How does a small helical protein grip a surface where oily and polar groups lie side by side? This site on the VWFD domain of Xenopus laevis Kielin/chordin-like protein mixes hydrophobic and aromatic side chains with charges, amides and exposed backbone. A binder has to cover the former while giving the latter partners or leaving them in water. All structures and binding outcomes here come from calculation, and none has been measured.

Target sequence: ATCIAFGDPHYRTFDGKMYHFQGSCTYVLSEDCEGGDFSIHVTNDDRGLRGVSWTKEVTVLIGDAVVQLLQDWVVMVDYQTVELPFLKEPYIYIERKTNTILLNSNIGVKVQWNGRSHLEVSVPGTYRDHLCGLCGNFNNYPQDDLRDRRGQILMSEAAFGNSWRVQSSNDSSSSCW

Starting design, a 63-residue minibinder: GPMTPEEFALMLKFRAFVLRTLARRRERYRREGASAELVRQAEEDEREQAAYYRRLIDDYLNN

Structure prediction before any mutation:
């Protein structure tokens, strides 16, 4: 199953729910909320414009690995810039194909990043019913994907998105709301 | 472009980690009494990645 974040930004969940959310903070895009196998965060940036934002960077946490997918196809692993292809044993293999960064993991989670604002997250079927965050719960029912951390379905896309905010010292210079 | 020998070695090393991880997941699910559907999904994932591993080797050797 695939979740997509694109544009200013729009999201398509693992269950096919489409919505938009223009917060400019760091948010949980998708996380294994049952087993803790991975967490993927997006940090969004408003580029000085009110009411819109774009994905500025993606952070992938698997095992003890910390991967940051940054602007202009820059990749950091454990806070150091790396050249591709790169292997962080045993968790992560990262490569570049033209204008796309491909992150592969030993648990089957994959991330595609275009170096700017477009990303896709793919997860294997073994994560069905285990996931939470902006990408939904992966239960094949789009109608319940806008759940907050307590499992409450929210009617506001903004309230839902902000419920998944994580604290970050790297939030954009504009106030993240 | 075709993989260099160094890139191929790195990819093979990673794919071995994937297969070990999937085997451990299958064993854990069985040991812990996971649902039949979850066990089947884990076995399918392992089978698919093993087939990919063999194809990767075949493709490199016969490029």
């Amino acid at each position: 199953a695939t979740c997509i974040a694109f544009g200013d930004p729009h999201y398509r969940t693992f269950d096919g729910k489409m919505y938009h959310f223009q917060g400019s903070c760091t948010y949980v895009l998708s996380e294994d909320c049952e087993g803790g196998d991975f967490s993927i965060h997006v940090t969004n940036d408003d580029r000085g414009l009110r009411g819109v934002s774009w994905t500025k960077e993606v952070t992938v946490l698997i095992g003890d690995a910390v991967v940051q997918l940054l602007q202009d196809w820059v990749v950091m692993v454990d806070y150091q810039t790396v050249e591709l292809p790169f292997l962080k044993e045993p968790y992560i293999y990262i490569e570049r194909k033209t204008n796309t960064i491909l992150l592969n993991s030993n648990i089957g989670v994959k991330v595609q990043w275009n170096g700017r604002s477009h990303l896709e997250v793919s997860v294997p079927g073994t994560y069905r019913d285990h996931l939470c965050g902006l990408c939904g719960n992966f239960n094949n029912y789009p109608q319940d994907d806008l759940r907050d951390r307590r499992g409450q379905i929210l009617m506001s896309e903004a309230a839902f998105g902000n419920s998944w905010r994580v604290q970050s010292s790297n939030d954009s210079s504009s106030s993240c709301w | 472009g075709p993989m260099t020998p160094e890139e191929f070695a790195l990819m093979l090393k990673f794919r071995a980690f994937v297969l070990r991880t999937l085997a451990r997941r299958r064993e854990r699910y069985r040991r812990e009494g996971a649902s039949a559907e979850l066990v089947r999904q884990a076995e399918e994932d392992e089978r698919e990645q093993a087939a990919y591993y063999r194809r990767l080797i075949d493709d490199y050797l016969n490029n």

At the start, the binder's first helix runs from target Pro85, Leu87 and Tyr93, past the loop carrying target Asn106 and Ile107, to target Thr126. Its second helix meets target Gly125 and Thr126. Each variant is compared with the working design, the best one so far.

## Variant 1: L10W

What happens when L10W puts a larger hydrophobic side chain on the first helix?

Result: Predicted binding is much weaker. Binder Leu10 nestles against target Pro85, Leu87 and Tyr93, whereas with tryptophan the binder cannot be placed reliably. The indole may be too bulky for this patch.

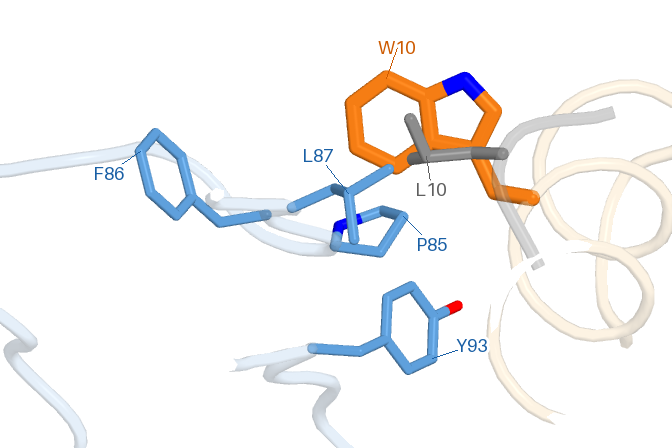
L10W beside target Pro85, Phe86, Leu87 and Tyr93, with the old side chain gray, the new one orange and target residues blue. Dashes in these pictures mark polar contacts in a single prediction; only those that persist from model to model count as bonds in the text.

## Variant 2: Y29L

Does trading an aromatic ring for a branched chain, Y29L, matter farther along that helix?

Result: The variant is predicted to bind worse. Binder Tyr29 only grazes target Thr126, and leucine keeps no lasting contact. Even a light touch may contribute, or tyrosine may help position its neighbors.

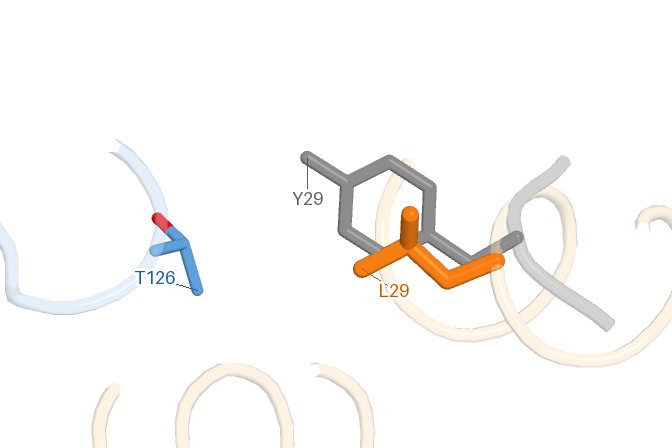
Y29L near target Thr126.

## Variant 3: L10V

How does position 10 respond to a smaller hydrophobic residue, with L10V?

Result: The calculation strongly disfavors it. Leucine's fit against target Pro85, Leu87 and Tyr93 gives way to an uncertain binding arrangement. Valine is shorter and less suited to helices, and either property could be responsible.

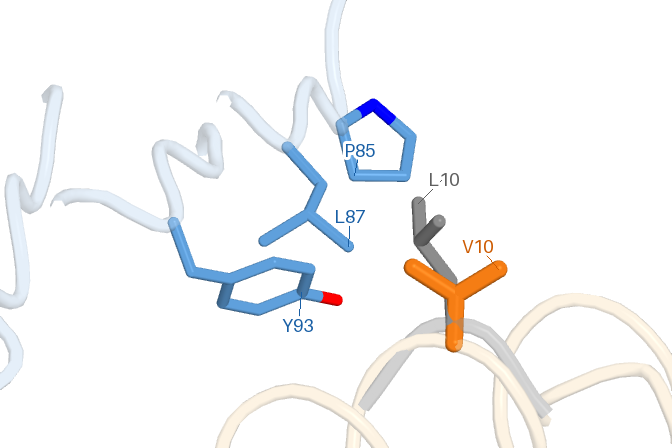
L10V with target Pro85, Leu87 and Tyr93.

## Variant 4: T21D

What does a negative charge do in the middle of the first helix, as in T21D?

Result: It is expected to hurt badly. Binder Thr21 hydrogen-bonds to target Asn106 and rests against both Asn106 and Ile107. No dependable complex emerges with aspartate, which lacks threonine's hydroxyl and methyl groups and is probably costly to pull out of water here.

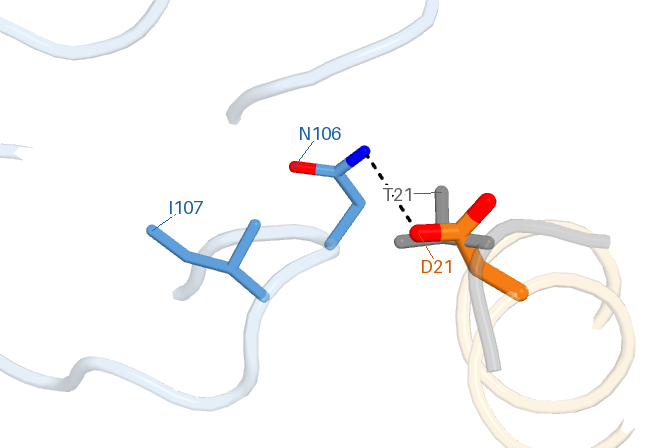
T21D beside target Asn106 and Ile107.

## Variant 5: F14L

Can leucine stand in for phenylalanine on the first helix, through F14L?

Result: This variant is predicted to bind far worse. Binder Phe14 lies among target Leu87, Ile92, Tyr93, Asn104, Ser105 and Asn106, and the leucine version finds no convincing placement. This particular design seems to depend on the ring's broad coverage.

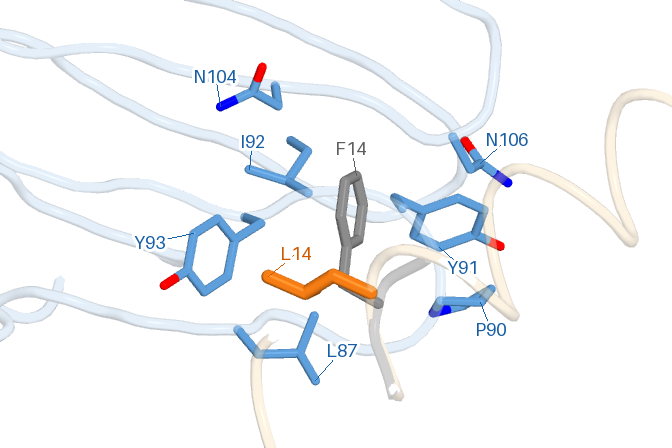
F14L laid onto the earlier design's pose, among target Leu87, Ile92, Tyr93, Asn104 and Asn106.

## Variant 6: L10N

What if L10N keeps roughly leucine's shape but makes it polar?

Result: Predicted binding falls sharply. The binder's position becomes uncertain, so no new contacts can be assigned. An amide is presumably a poor replacement for hydrocarbon against target Pro85, Leu87 and Tyr93, which offer little to repay its lost hydrogen bonds with water.

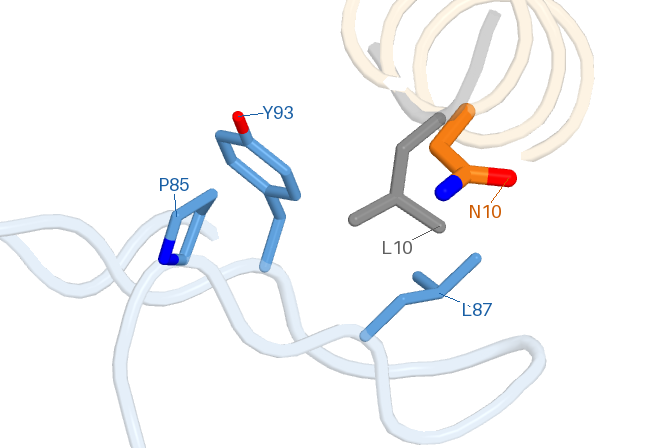
L10N overlaid on the earlier pose, with target Pro85, Leu87 and Tyr93.

## Variant 7: K13N

How does the first helix fare when K13N swaps a long, charged side chain for a short, neutral one?

Result: The substitution is heavily disfavored by the calculation. Binder Lys13 lies along target Leu87 and forms a salt bridge with target Glu89, while asparagine yields no trustworthy arrangement. Lysine probably suits this border because it has both a hydrocarbon stem and a positive tip.

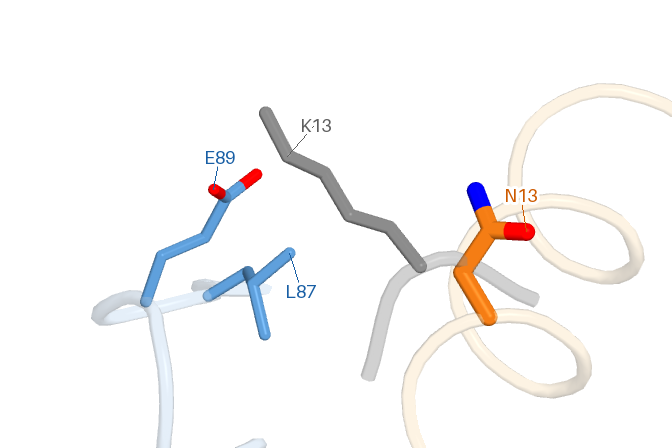
K13N next to target Leu87 and Glu89.

## Variant 8: L10S

What comes of placing a small hydroxyl side chain at position 10, with L10S?

Result: Binding is expected to be far weaker. The model no longer settles on a complex, and serine would likely leave target Pro85, Leu87 and Tyr93 poorly covered. Taken together, the substitutions here suggest that leucine's size and oiliness both matter.

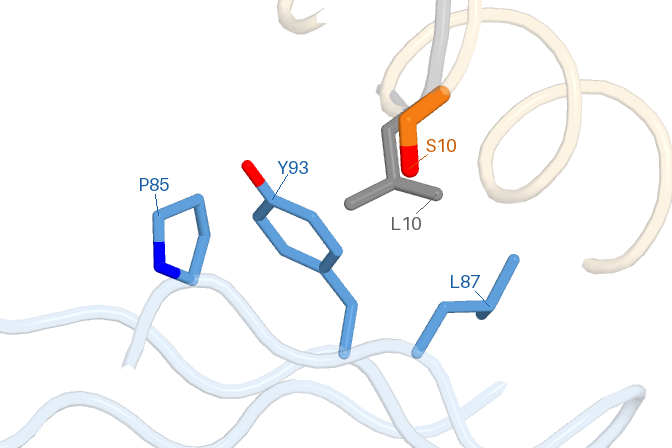
L10S superimposed on the earlier pose, beside target Pro85, Leu87 and Tyr93.

## Variant 9: R15T

What about R15T, on the first helix at the margin of the interface?

Result: The variant is predicted to bind much worse, so the starting sequence remains the working design. Binder Arg15 merely brushes target Asn104, yet with threonine the binder has no reliable placement. The contacts do not explain so large an effect.

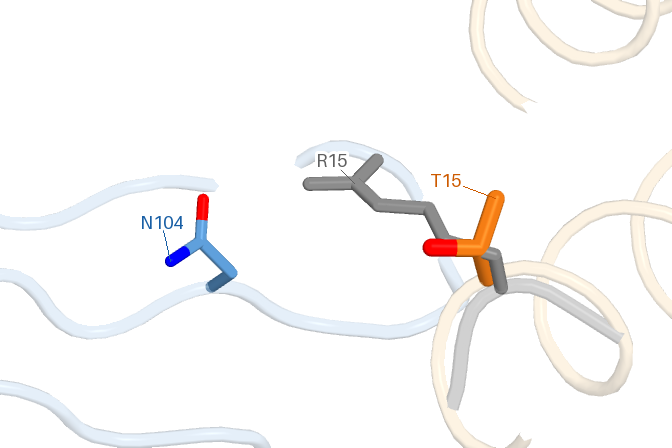
R15T laid onto the earlier pose, near target Asn104.

## Variant 10: L22F

What does an aromatic ring do at position 22 of the first helix, through L22F?

Result: Predicted binding is stronger, and L22F enters the working design. Binder Leu22 has no persistent target contact, but phenylalanine reaches target Ile107 and Gly108. On the second helix, binder Gln41 also gains packing against target Thr126. The ring appears to fill a space that leucine leaves open, and glycine, having no side chain, allows a close approach to the backbone.

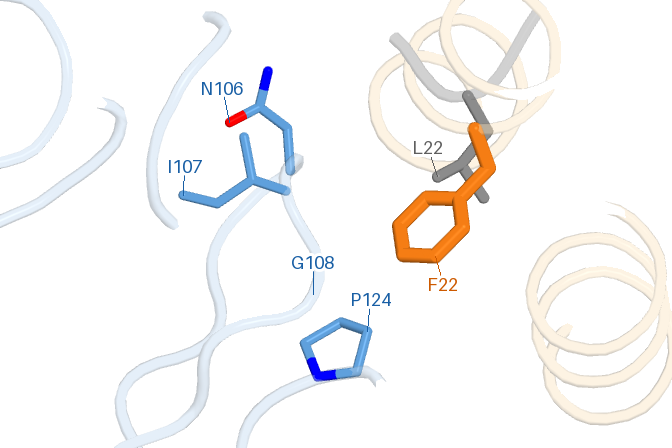
L22F with target Asn106, Ile107, Gly108 and Pro124.

## Variant 11: F14L

With binder Phe22 in place, how does F14L fare?

Result: It is again strongly disfavored by the calculation. The ring's contacts around target Tyr93 and Asn106 give way to a poorly defined complex. Apparently the added packing at position 22 is not enough to offset a smaller residue at 14.

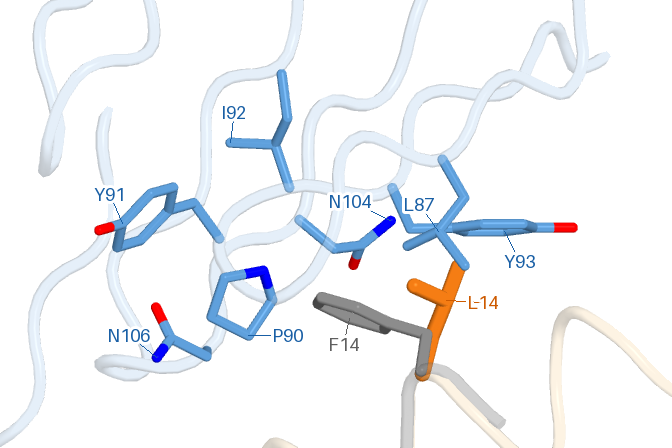
F14L overlaid on the earlier pose, among target Leu87, Ile92, Tyr93, Asn104 and Asn106.

## Variant 12: A36P

How does the second helix take a proline near its beginning, with A36P?

Result: Predicted binding is essentially unchanged, and the substitution is not kept. Neither alanine nor proline holds any regular contact with the target. Proline often fits the first turn of a helix, which may be why it is tolerated.

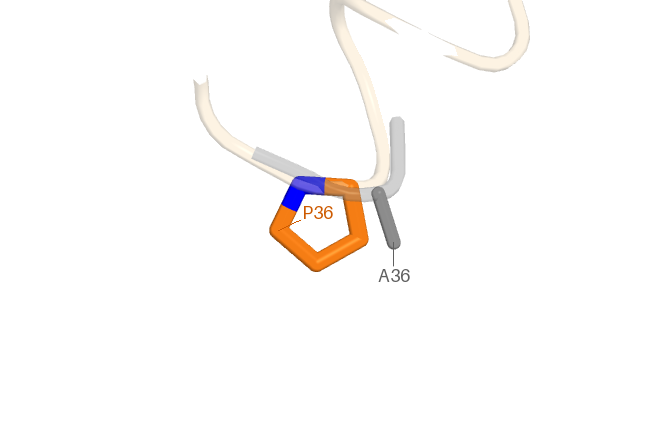
A36P, with no target residue close enough to be drawn.

## Variant 13: F14K

Can a flexible, positively charged side chain serve at position 14, as in F14K?

Result: The substitution is expected to hurt greatly. Phenylalanine covers target Leu87, Ile92 and Tyr93, among others, while the lysine variant cannot be docked with confidence. Burying a charge on this partly hydrophobic surface is the likely difficulty.

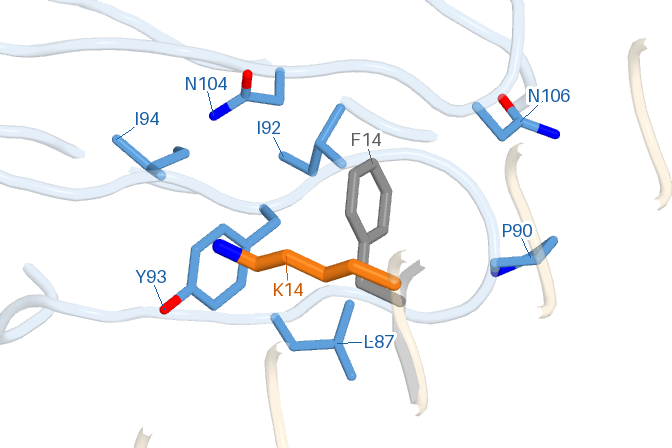
F14K superimposed on the earlier pose, among target Leu87, Ile92, Tyr93, Asn104 and Asn106.

## Variant 14: F22S

What follows when F22S makes position 22 small and polar?

Result: Predicted binding is far weaker, so Phe22 stays. Serine gives up the contacts with target Ile107 and Gly108, and binder Gln41 loses its packing against target Thr126. The contacts that arrive with the ring leave with it, suggesting that it also helps seat the second helix.

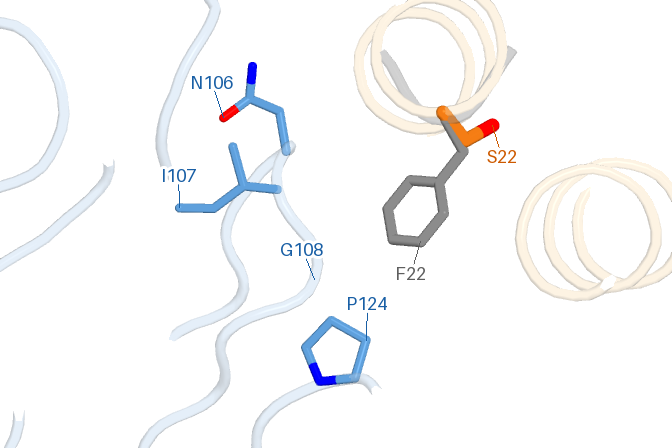
F22S beside target Asn106, Ile107, Gly108 and Pro124.

## Variant 15: L56Q

Does an amide in place of leucine late in the second helix, L56Q, make a difference?

Result: The calculation favors it, and L56Q joins L22F in the working design. Binder Leu56 makes no sustained target contact, and glutamine only skims target Lys97. The larger changes lie elsewhere. Binder Phe14 adds contact with target Tyr91, while binder Asp45 settles against target Pro124 and hydrogen-bonds to the backbone of target Gly125. Meanwhile, binder Arg25 loses its hydrogen bond to the backbone of target Ile107 and its packing against target Thr126. A small shift in how the helices sit may be responsible, since the local contact explains little.

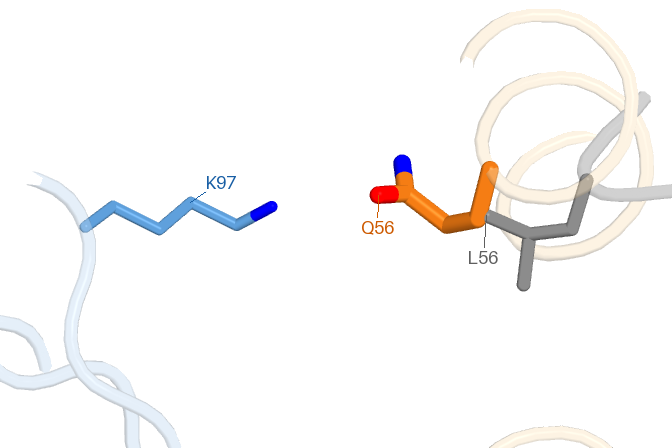
L56Q near target Lys97.

## Variant 16: F14L

What does F14L do in a binder carrying both Phe22 and Gln56?

Result: Predicted binding is about the same, and the working design keeps Phe14. Leucine still meets target Leu87, Ile92, Tyr93, Asn104 and Ser105, though not Tyr91 or Asn106. Binder Glu6 gains contact with target Pro85, as does binder Asp45 with target Gly125. Against that, binder Glu7 approaches the like charge of target Glu95, binder Lys13 loses its salt bridge to target Glu89, and binder Thr21 loses its hydrogen bond to target Asn106.

Only L56Q separates this sequence from variant 11. A plausible reading is that a better-seated second helix makes the binder less dependent on the ring at 14.

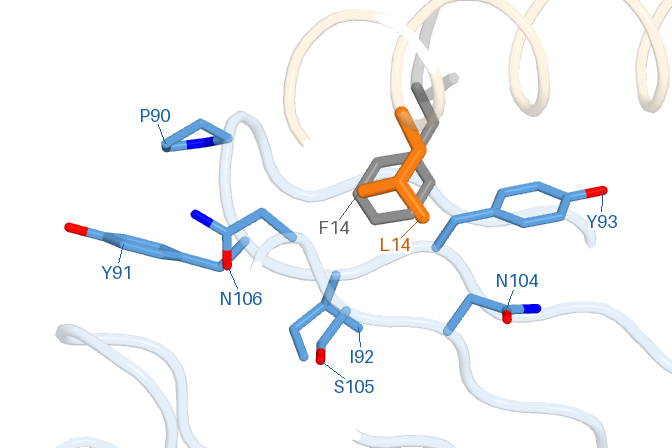
F14L among target Tyr91, Ile92, Tyr93, Asn104, Ser105 and Asn106.

## Variant 17: F22Q

Can a longer polar side chain take the ring's place at position 22, with F22Q?

Result: The variant is predicted to bind far worse and is set aside. In the working design, binder Phe22 lies against target Ile107, Gly108 and Pro124. Glutamine instead hydrogen-bonds to the backbone of target Asn106, which apparently does not repay the lost nonpolar packing.

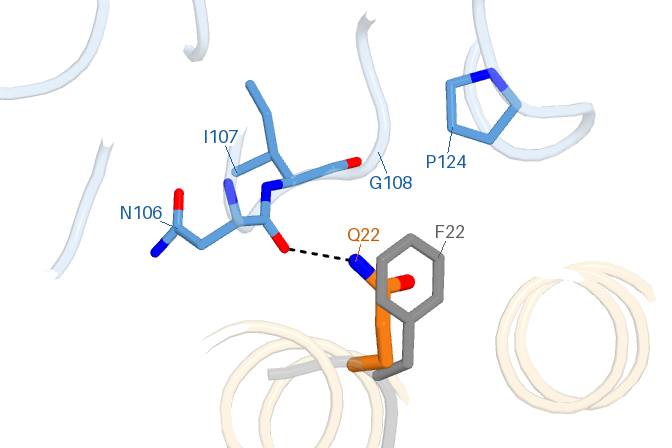
F22Q with target Asn106, Ile107, Gly108 and Pro124.

## What the target asks of a binder

The best design overall carries L22F and L56Q. It is predicted to bind far better than the start, and its interface is modelled with confidence.

Final sequence: GPMTPEEFALMLKFRAFVLRTFARRRERYRREGASAELVRQAEEDEREQAAYYRRQIDDYLNN

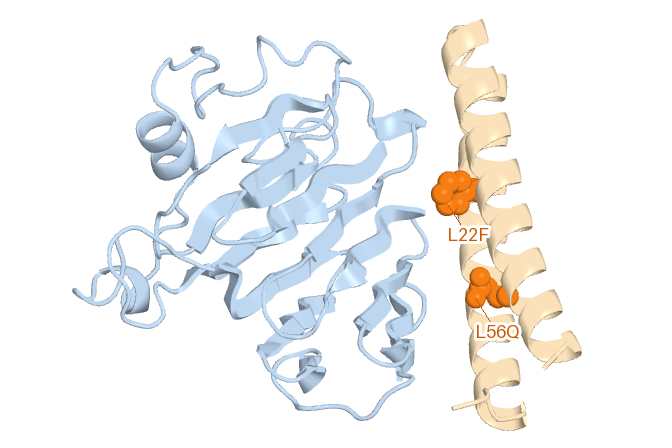
The whole final complex, with the target pale blue, the binder pale orange and the side chains from L22F and L56Q as orange spheres.

The predictions favor a hydrophobic stripe along the binder's first helix. Position 10 calls for leucine against target Pro85, Leu87 and Tyr93. Position 14 prefers phenylalanine over the strands around target Ile92 and Asn104, with leucine matching it only once Gln56 is present. Position 22 does best with an aromatic ring against target Ile107, Gly108 and Pro124.

Around that stripe, they favor polar residues matched to their neighbors: binder Lys13 beside target Glu89, and binder Thr21 beside target Asn106. Binder Arg15 and Tyr29 are worth retaining despite their light contacts, and glutamine is preferred to leucine at 56. In the final model, binder Arg25, Gln41 and Asp45 engage the target stretch from Pro124 to Tyr127, and binder Gln49 and Tyr52 meet target Lys110, though no variant tests these positions.

The calculations argue against bulkier, smaller or polar residues at binder position 10, a positive charge at 14, a short neutral residue at 13, an acid at 21 and polar side chains at 22. They also suggest judging each substitution in its current setting, because a distant change can alter what a position tolerates.